Mutations in a nanobody designed against a Holdemania nucleotide kinase

Target, the nucleotide kinase from Holdemania: MKKVIFISGTMGSGKSTVSRLCSEQLTRSVWLDGDWCWMMHPFQVNDQTKAMVLNNITYLLNQFLAQPDFDYILFSWVMDDPETVRSILNRLLGEFTFYHFTLSPSPAQLRRQLQSDIDRGLRTPDCLERSLARLPHYDDIDSEKIETTGREPRSIAREILFRLR

Starting binder, a 121-residue nanobody (VHH): QVQLVETGGGSVQAGDSLTLSCAASERISSAVSMGWYRQVPGKEREPVAALESSGDTPNYADSVEGRFTISRDNAKNTMYLRMSSLKPEDTAVYYCAAKYELEGNKFYTYWGQGTQVTVSS

Modelled complex:
């Protein structure tokens, strides 16, 4: 039976790095980052583009589920709203086991990581408060929480891989 | 095993209405989602309308929004698709589908056998 793995976390929580490391260790896997479905210019957020992005995400995930060559389908996205998670999951077809992990850094570690990214020019300064504001939203997400404070991405990925077993 | 049986298909003229029914062998109130899909020969099966059990918030394909209505009757264990203002491009085999979450976070999608809808000009 295929395994569908959602990896959620706020901006700066390390979800892209952890997801990449997991995908590289899983034979017959494919990874989708939800942010790849927002690579438009200019960046346009409205009800129509949100609906389009959800439709594209679910279409891609269903294509992966239909492909016999994959045993693991990984999806990483912010997913701090239970409705977003439910909307995607309920549109997935076929037979699979569902796993959902949330990367949970301490607020202090999250602030340090984001400030470092801002200092390097990788993120705009306003992302810090937006990301911190999202952190408590994950209390409402029915997921397995992975404490990430002070941990290397490879150690976090290894824990996720162990829980898939 | 869930069995789904579609009824109500047939041949009609453009502008007519039809209502499709999907009777289920298991409680539809326990499904995480239910919906209607359609398929034209040689093309992929496409979504038409869907209902989530918890939100009762219908979703429609752009091509049918405003013309089709999905509903369910939990007491009769039946889902419906009311199709109005039918067009020749609505001609397809219509399938109902139901998705269940079972013990161990395992998800299964069950399909009906399909019912033909043919819309003539």
């Amino acid at each position: 039976m295929k395994k569908v793995i959602f990896i959620s976390g706020t901006m700066g929580s390390g979800k892209s790095t952890v997801s990449r490391l997991c995908s590289e260790q899983l034979t017959r896997s494919v990874w989708l980052d939800g942010d790849w479905c927002w690579m438009m210019h200019p960046f346009q957020v409205n009800d129509q583009t949100k609906a389009m992005v959800l439709n594209n995400i679910t279409y891609l995930l269903n294509q992966f589920l239909a492909q016999p060559d994959f045993d693991y389908i990984l999806f990483s996205w912010v997913m701090d709203d239970p409705e977003t998670v439910r909307s995607i999951l309920n549109r997935l077809l076929g037979e699979f086991t569902f796993y959902h992990f949330t990367l949970s850094p301490s607020p202090a570690q999250l602030r340090r990581q984001l400030q470092s990214d801002i200092d390097r020019g990788l993120r705009t300064p306003d992302c810090l408060e937006r990301s911190l504001a999202r952190l408590p939203h994950y209390d409402d997400i029915d997921s397995e929480k992975i404490e990430t404070t002070g941990r290397e991405p490879r150690s976090i990925a290894r824990e996720i891989l162990f829980r898939l077993r | 095993q869930v069995q789904l049986v579609e009824t109500g298909g047939g041949s009609v003229q453009a502008g007519d209405s039809l209502t499709l029914s999907c009777a289920a062998s298991e409680r539809i109130s326990s499904a995480v989602s239910m919906g209607w899909y359609r398929q034209v020969p040689g093309k992929e099966r496409e979504p038409v309308a869907a209902l989530e059990s918890s939100g009762d918030t219908p979703n429609y394909a752009d091509s049918v929004e405003g013309r089709f209505t999905i509903s369910r009757d939990n007491a009769k264990n039946t889902m419906y698709l009311r199709m109005s203002s039918l067009k020749p491009e609505d001609t397809a085999v219509y399938y109902c589908a139901a998705k269940y979450e079972l013990e161990g976070n395992k998800f299964y999608t069950y399909w009906g056998q399909g019912t033909q809808v043919t819309v003539s000009s």

The site centred on target residues 86 to 98, where a helix bearing R86, L89, N90 and R91 ran through a loop (L92, L93, G94) into a strand (E95 to F98), with target M1 nearby. Numbering is sequential along each chain and follows no antibody scheme. All structures and binding effects described here were computed, and none was measured.

In the starting design, binder N105, F107 and T109 of the CDR3 loop formed backbone hydrogen bonds with target F98, F96 and G94, respectively. Binder S33, E52 and K99 gathered around target N90, while framework residues Y37 and W111 lay against target L93. Every mutation was made in the binder, and each mutant was compared with its parent, the best design up to that point.

With S33->N and S54->L, binding was expected to stay about level with the parent. In CDR1, N33 kept the hydrogen bond that serine had made to the backbone of target N90. In CDR2, the longer L54 rested against target R86, which serine had only grazed, but binder E52 lost its packing against target N90. These changes may have offset each other, and the parent was retained.

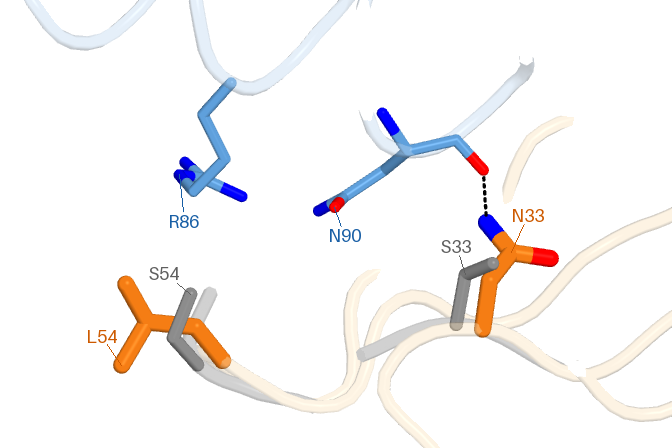
S33->N and S54->L near target R86 and N90, with old side chains in gray, new ones in orange and target residues in blue. In every panel, a dashed line is a polar contact in that particular model; the discussion ignores those that don't recur across predictions.

When V32->S and K106->Y were put into the binder, predicted affinity fell sharply. CDR1 position 32 remained marginally in touch with target N90. Y106 kept the contact with target M1 but left target T97 to pack against and hydrogen-bond with target E95, while binder Y108 lost its hold on M1. Crowding between the tyrosines was a possible cause, although the two mutations were not separated.

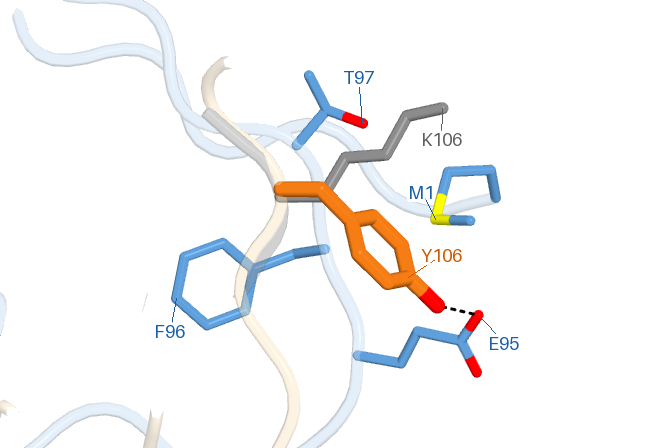
K106->Y beside target M1, E95, F96 and T97.

The model suggested that V32->R, S54->D and E103->R left affinity about where it was. R32 reached target N90 with a hydrogen bond, whereas D54 and the CDR3 residue R103 made no lasting contact with the target. An exposed hydrogen bond competes with water, which may explain why this one brought no evident benefit. The mutations were not carried forward.

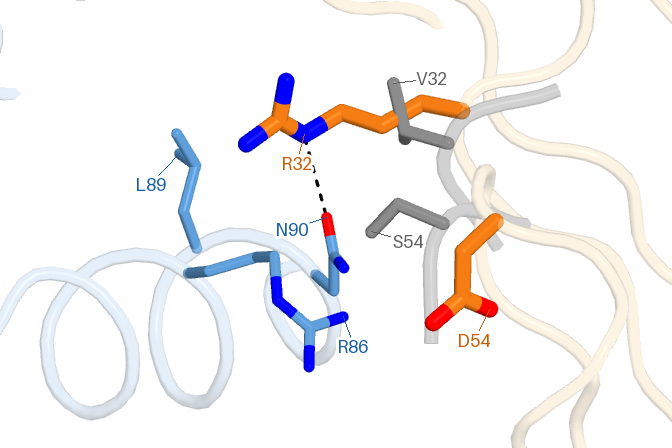
V32->R and S54->D with target R86, L89 and N90.

As a result of K99->Y, much of the predicted affinity was lost. This CDR3 lysine had donated hydrogen bonds to the backbone of target L89 and L92, at the end of the helix, where exposed carbonyls suit a positive group. The mutant could not be placed reliably on the target. A rigid aromatic ring was probably too bulky for the space that the flexible lysine had occupied.

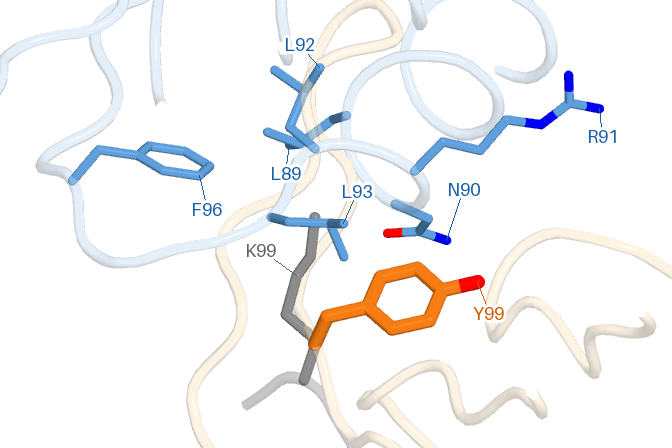
An overlay of K99->Y among target L89 to L93 and F96.

The combination of N59->Q, G104->R and T109->I was judged a heavy loss for predicted binding. Q59 in CDR2 still only brushed target R91, and R104 in CDR3 found no stable partner. I109 lay against target L93 and G94 but lacked threonine's hydrogen bonds to G94. Binder K106 and W111 also lost their packing on target M1 and L93, respectively. Removal of the threonine hydroxyl was a plausible cause, though it was not isolated.

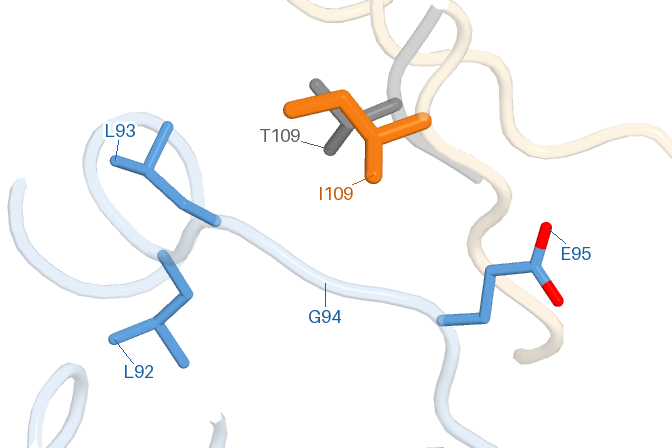
T109->I beside target L92, L93, G94 and E95.

With N59->D, binding was expected to remain close to that of the parent. Aspartate turned a glancing contact with target R91 into a salt bridge, but binder W111 no longer rested on target L93. The charge pair may have repaid little more than that loss and the cost of shedding water. The parent was kept.

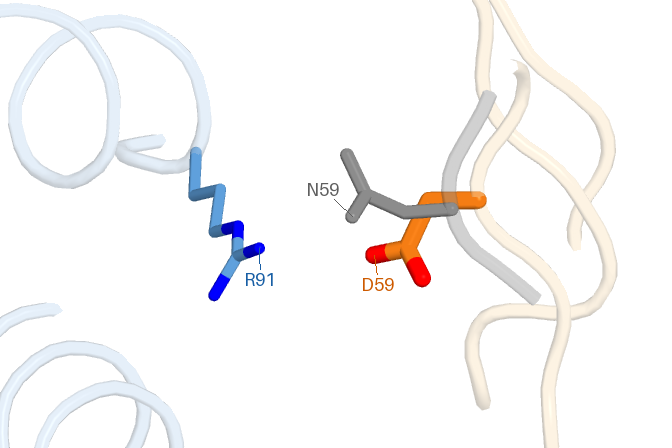
N59->D and target R91.

When N59->W and F107->V were introduced, computed affinity dropped steeply, and no dependable binding geometry emerged. F107 had nestled against target L89, F96 and F98, a hydrophobic patch joining the helix to the strand. Valine was probably too short to cover it, although a contribution from the large tryptophan near target R91 could not be excluded.

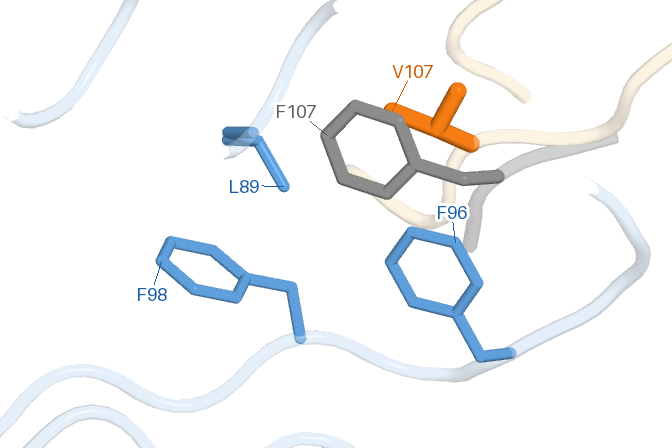
An overlay of F107->V with target L89, F96 and F98.

The model suggested that N105->Y left affinity far lower than before. N105 had both packed against target F98 and paired with its backbone, whereas the placement of the mutant was uncertain. Tyrosine can in principle make the same backbone bond, so its bulk or its effect on loop shape was the likelier problem. Asparagine readily adopts turn conformations that are less favorable for most other residues.

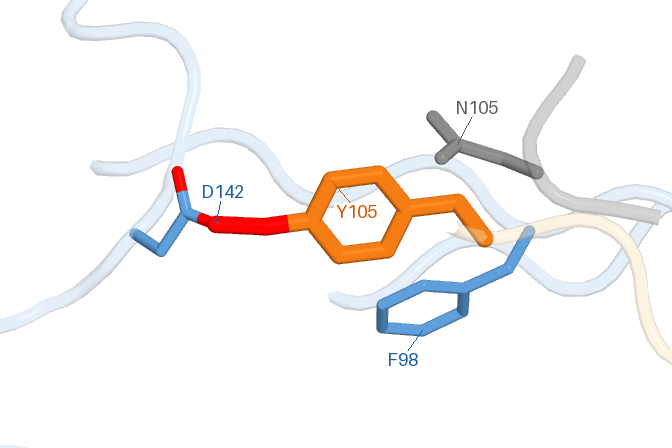
N105->Y with target F98 and D142.

As a result of V32->T and K99->Y, predicted affinity was greatly reduced. The complex was too poorly defined to show what replaced the bonds from K99 to the target backbone. Because K99->Y alone had behaved similarly, the tyrosine was the probable cause, and threonine at position 32, on the fringe of target N90, did not compensate.

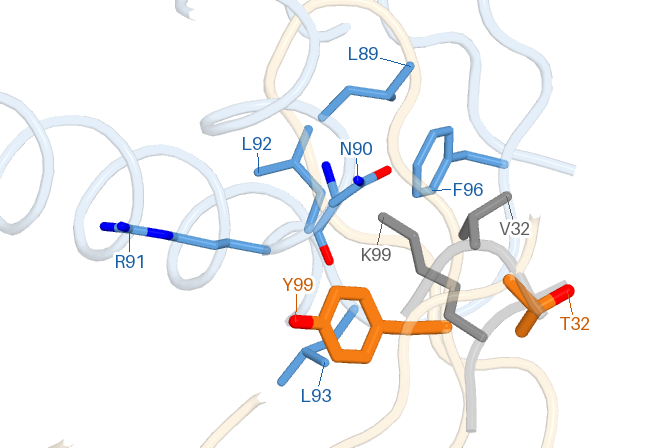
An overlay of K99->Y and V32->T around target L89 to L93 and F96.

Together, F107->R, Y108->F and T109->V counted as a major setback for modelled binding, with no trustworthy arrangement of the complex. Arginine put a charge where phenylalanine had met the hydrophobic target patch, and valine removed the hydroxyl beside target G94. Position 108, previously against target M1 and E95, kept its ring and seemed the mildest change, but the individual effects were unresolved.

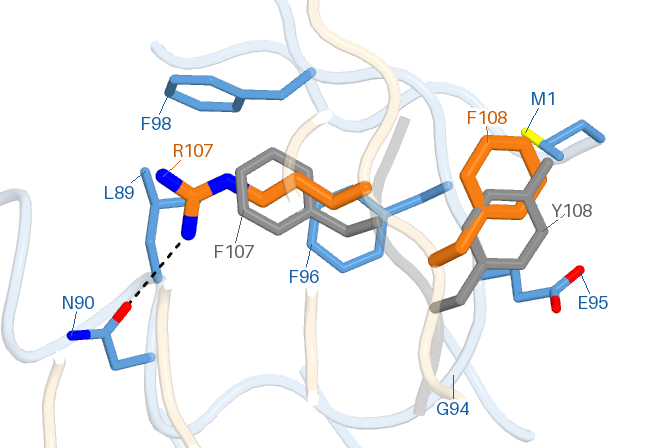
F107->R and Y108->F with target M1, L89, E95, F96 and F98.

With T109->W, binding was expected to decrease greatly relative to the parent. Threonine had fitted closely against target G94, hydrogen-bonding to it through both backbone and side chain. The mutant had no well-defined position on the target. Together with the earlier mutants carrying isoleucine and valine here, this suggested that the target loop favored a small, hydroxyl-bearing partner.

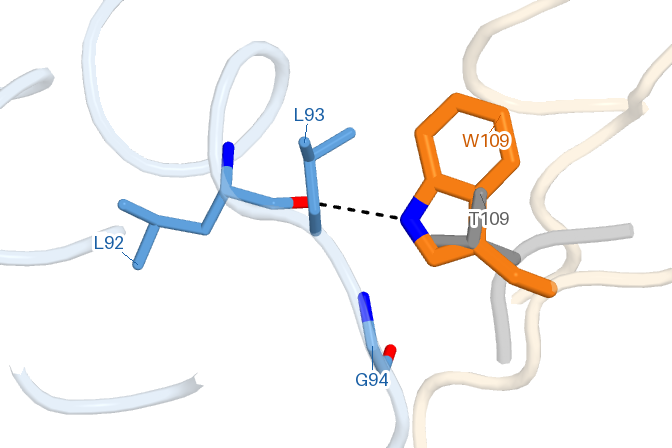
T109->W beside target L92, L93 and G94.

When K106->V and Y108->K were put into the binder, predicted affinity rose, and this mutant became the parent. V106 retained the contact with target M1 but not that with target T97. K108 gave up tyrosine's contact with M1, stayed against target E95 and added a salt bridge to it, while binder T109 lost its packing on target G94. Charge pairing and valine's preference for an extended backbone could both have helped, but neither mutation was examined alone.

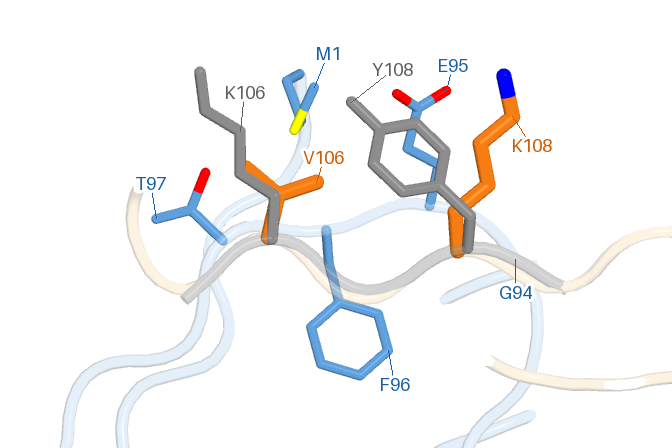
K106->V and Y108->K alongside target M1 and G94 to T97.

The model suggested that G104->K left affinity higher than before, and the mutation was carried forward. Glycine had skimmed target T97, whereas lysine had no persistent target contact. Hydrogen bonds appeared elsewhere, from binder E44 to target Y59 and from binder S54 to target R86. Contacts at position 104 did not explain the gain, which may have been indirect. Arginine had been tried here only alongside other mutations, so it offered no clean comparison.

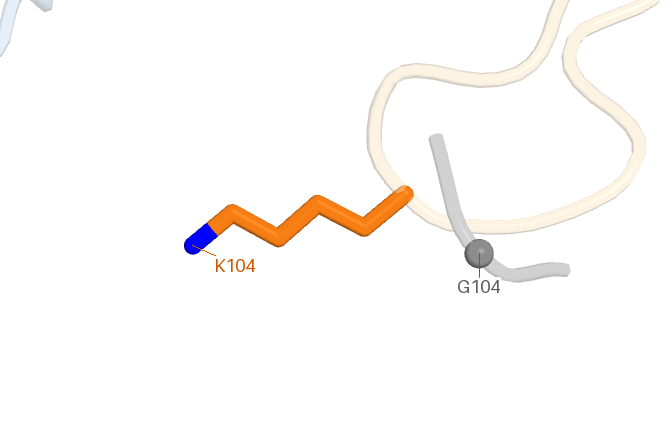
An overlay of G104->K in the binder's CDR3.

As a result of S53->I, predicted affinity was neither appreciably gained nor lost. Neither residue at this CDR2 position engaged the target steadily. The adjacent binder E52 gained packing on target R86 and a hydrogen bond to target N90, while binder S54 lost its bond to R86. This appeared to be an even exchange, and the parent was unchanged.

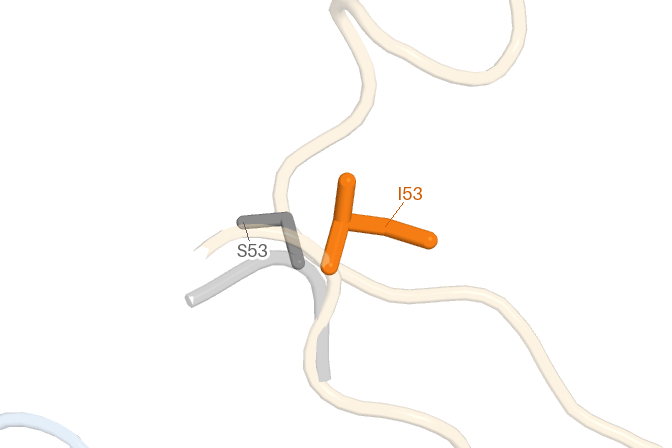
S53->I in the binder's CDR2.

The set N105->H, F107->L and K108->Q was judged strongly unfavorable for predicted binding, and its docking was unreliable. It altered the residue paired with target F98, replaced the ring lying on target L89, F96 and F98, and removed the charge facing target E95. Any of these could have mattered, although the result agreed with earlier losses in mutants altered at positions 105 and 107.

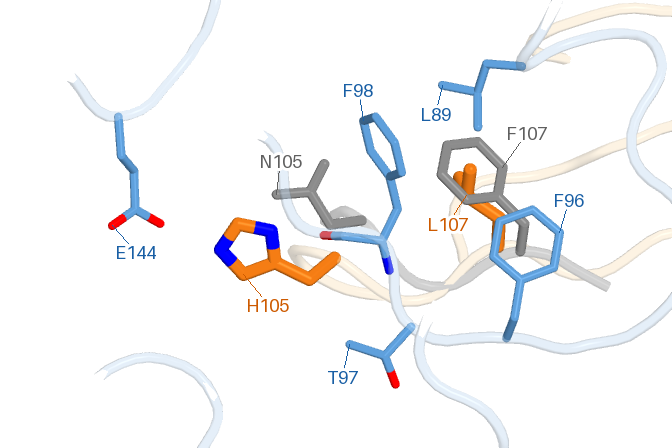
F107->L and N105->H with target L89, F96, T97, F98 and E144.

With E52->Y, G55->S and K99->L, binding was expected to increase relative to the parent, and all three were kept. E52 had sat near the like-charged target E83. Tyrosine removed that presumed repulsion and extended the packing from target N90 to R91. S55 in CDR2, like glycine, made no sustained contact. L99 gave up the hydrogen bonds to target L89 and L92 and lay against N90, and binder S54 lost its bond to target R86. Lysine's bonds were therefore dispensable in this setting, supporting shape as the difficulty with tyrosine at 99, but the gain could not be assigned to one mutation.

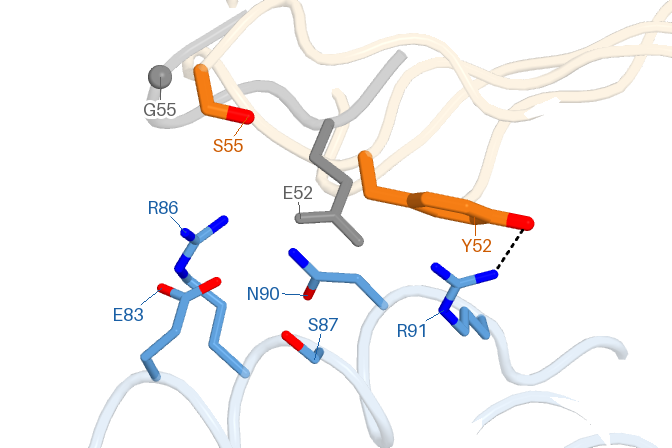
E52->Y and G55->S with target E83, R86, S87, N90 and R91.

The best design overall carried E52->Y, G55->S, K99->L, G104->K, K106->V and Y108->K. It was predicted to bind far better than the starting nanobody, and its interface was modelled with confidence.

Final sequence: QVQLVETGGGSVQAGDSLTLSCAASERISSAVSMGWYRQVPGKEREPVAALYSSSDTPNYADSVEGRFTISRDNAKNTMYLRMSSLKPEDTAVYYCAALYELEKNVFKTYWGQGTQVTVSS

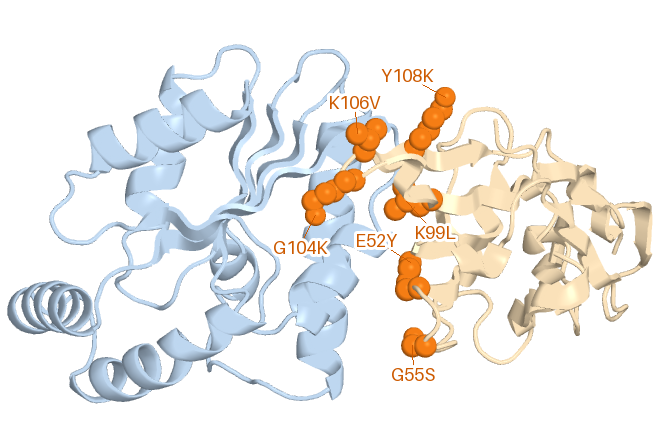
The whole final complex, with the target in pale blue, the binder in pale orange and side chains that differ from the start as orange spheres.

Overall, the predictions favored a binder whose CDR3 paired with the target backbone at G94, F96 and F98. The preferred binder residues were a compact asparagine at 105, phenylalanine at 107 to cover target L89, F96 and F98, and threonine at 109 to hydrogen-bond with target G94. Between them, valine at 106 against target M1 and lysine at 108 against target E95 were favored as a pair, although the final model showed K108 packing without the salt bridge. Lysine at 104 helped for reasons that remained unclear.

Around the target loop and helix, the favored design kept binder Y37 and W111 on target L93, and binder V32 and S33 on target N90, with binder S53 hydrogen-bonded to target R86. It offered the helix an uncharged aromatic residue at 52, in place of an acid near target E83, together with leucine at 99. Added polar contacts from binder positions 32 and 59 brought no evident gain. The predictions argued against large aromatic residues at 99, 105 and 109 and, on the less direct evidence of combined mutations, against tyrosine at 106, loss of the ring at 107 and loss of the hydroxyl at 109.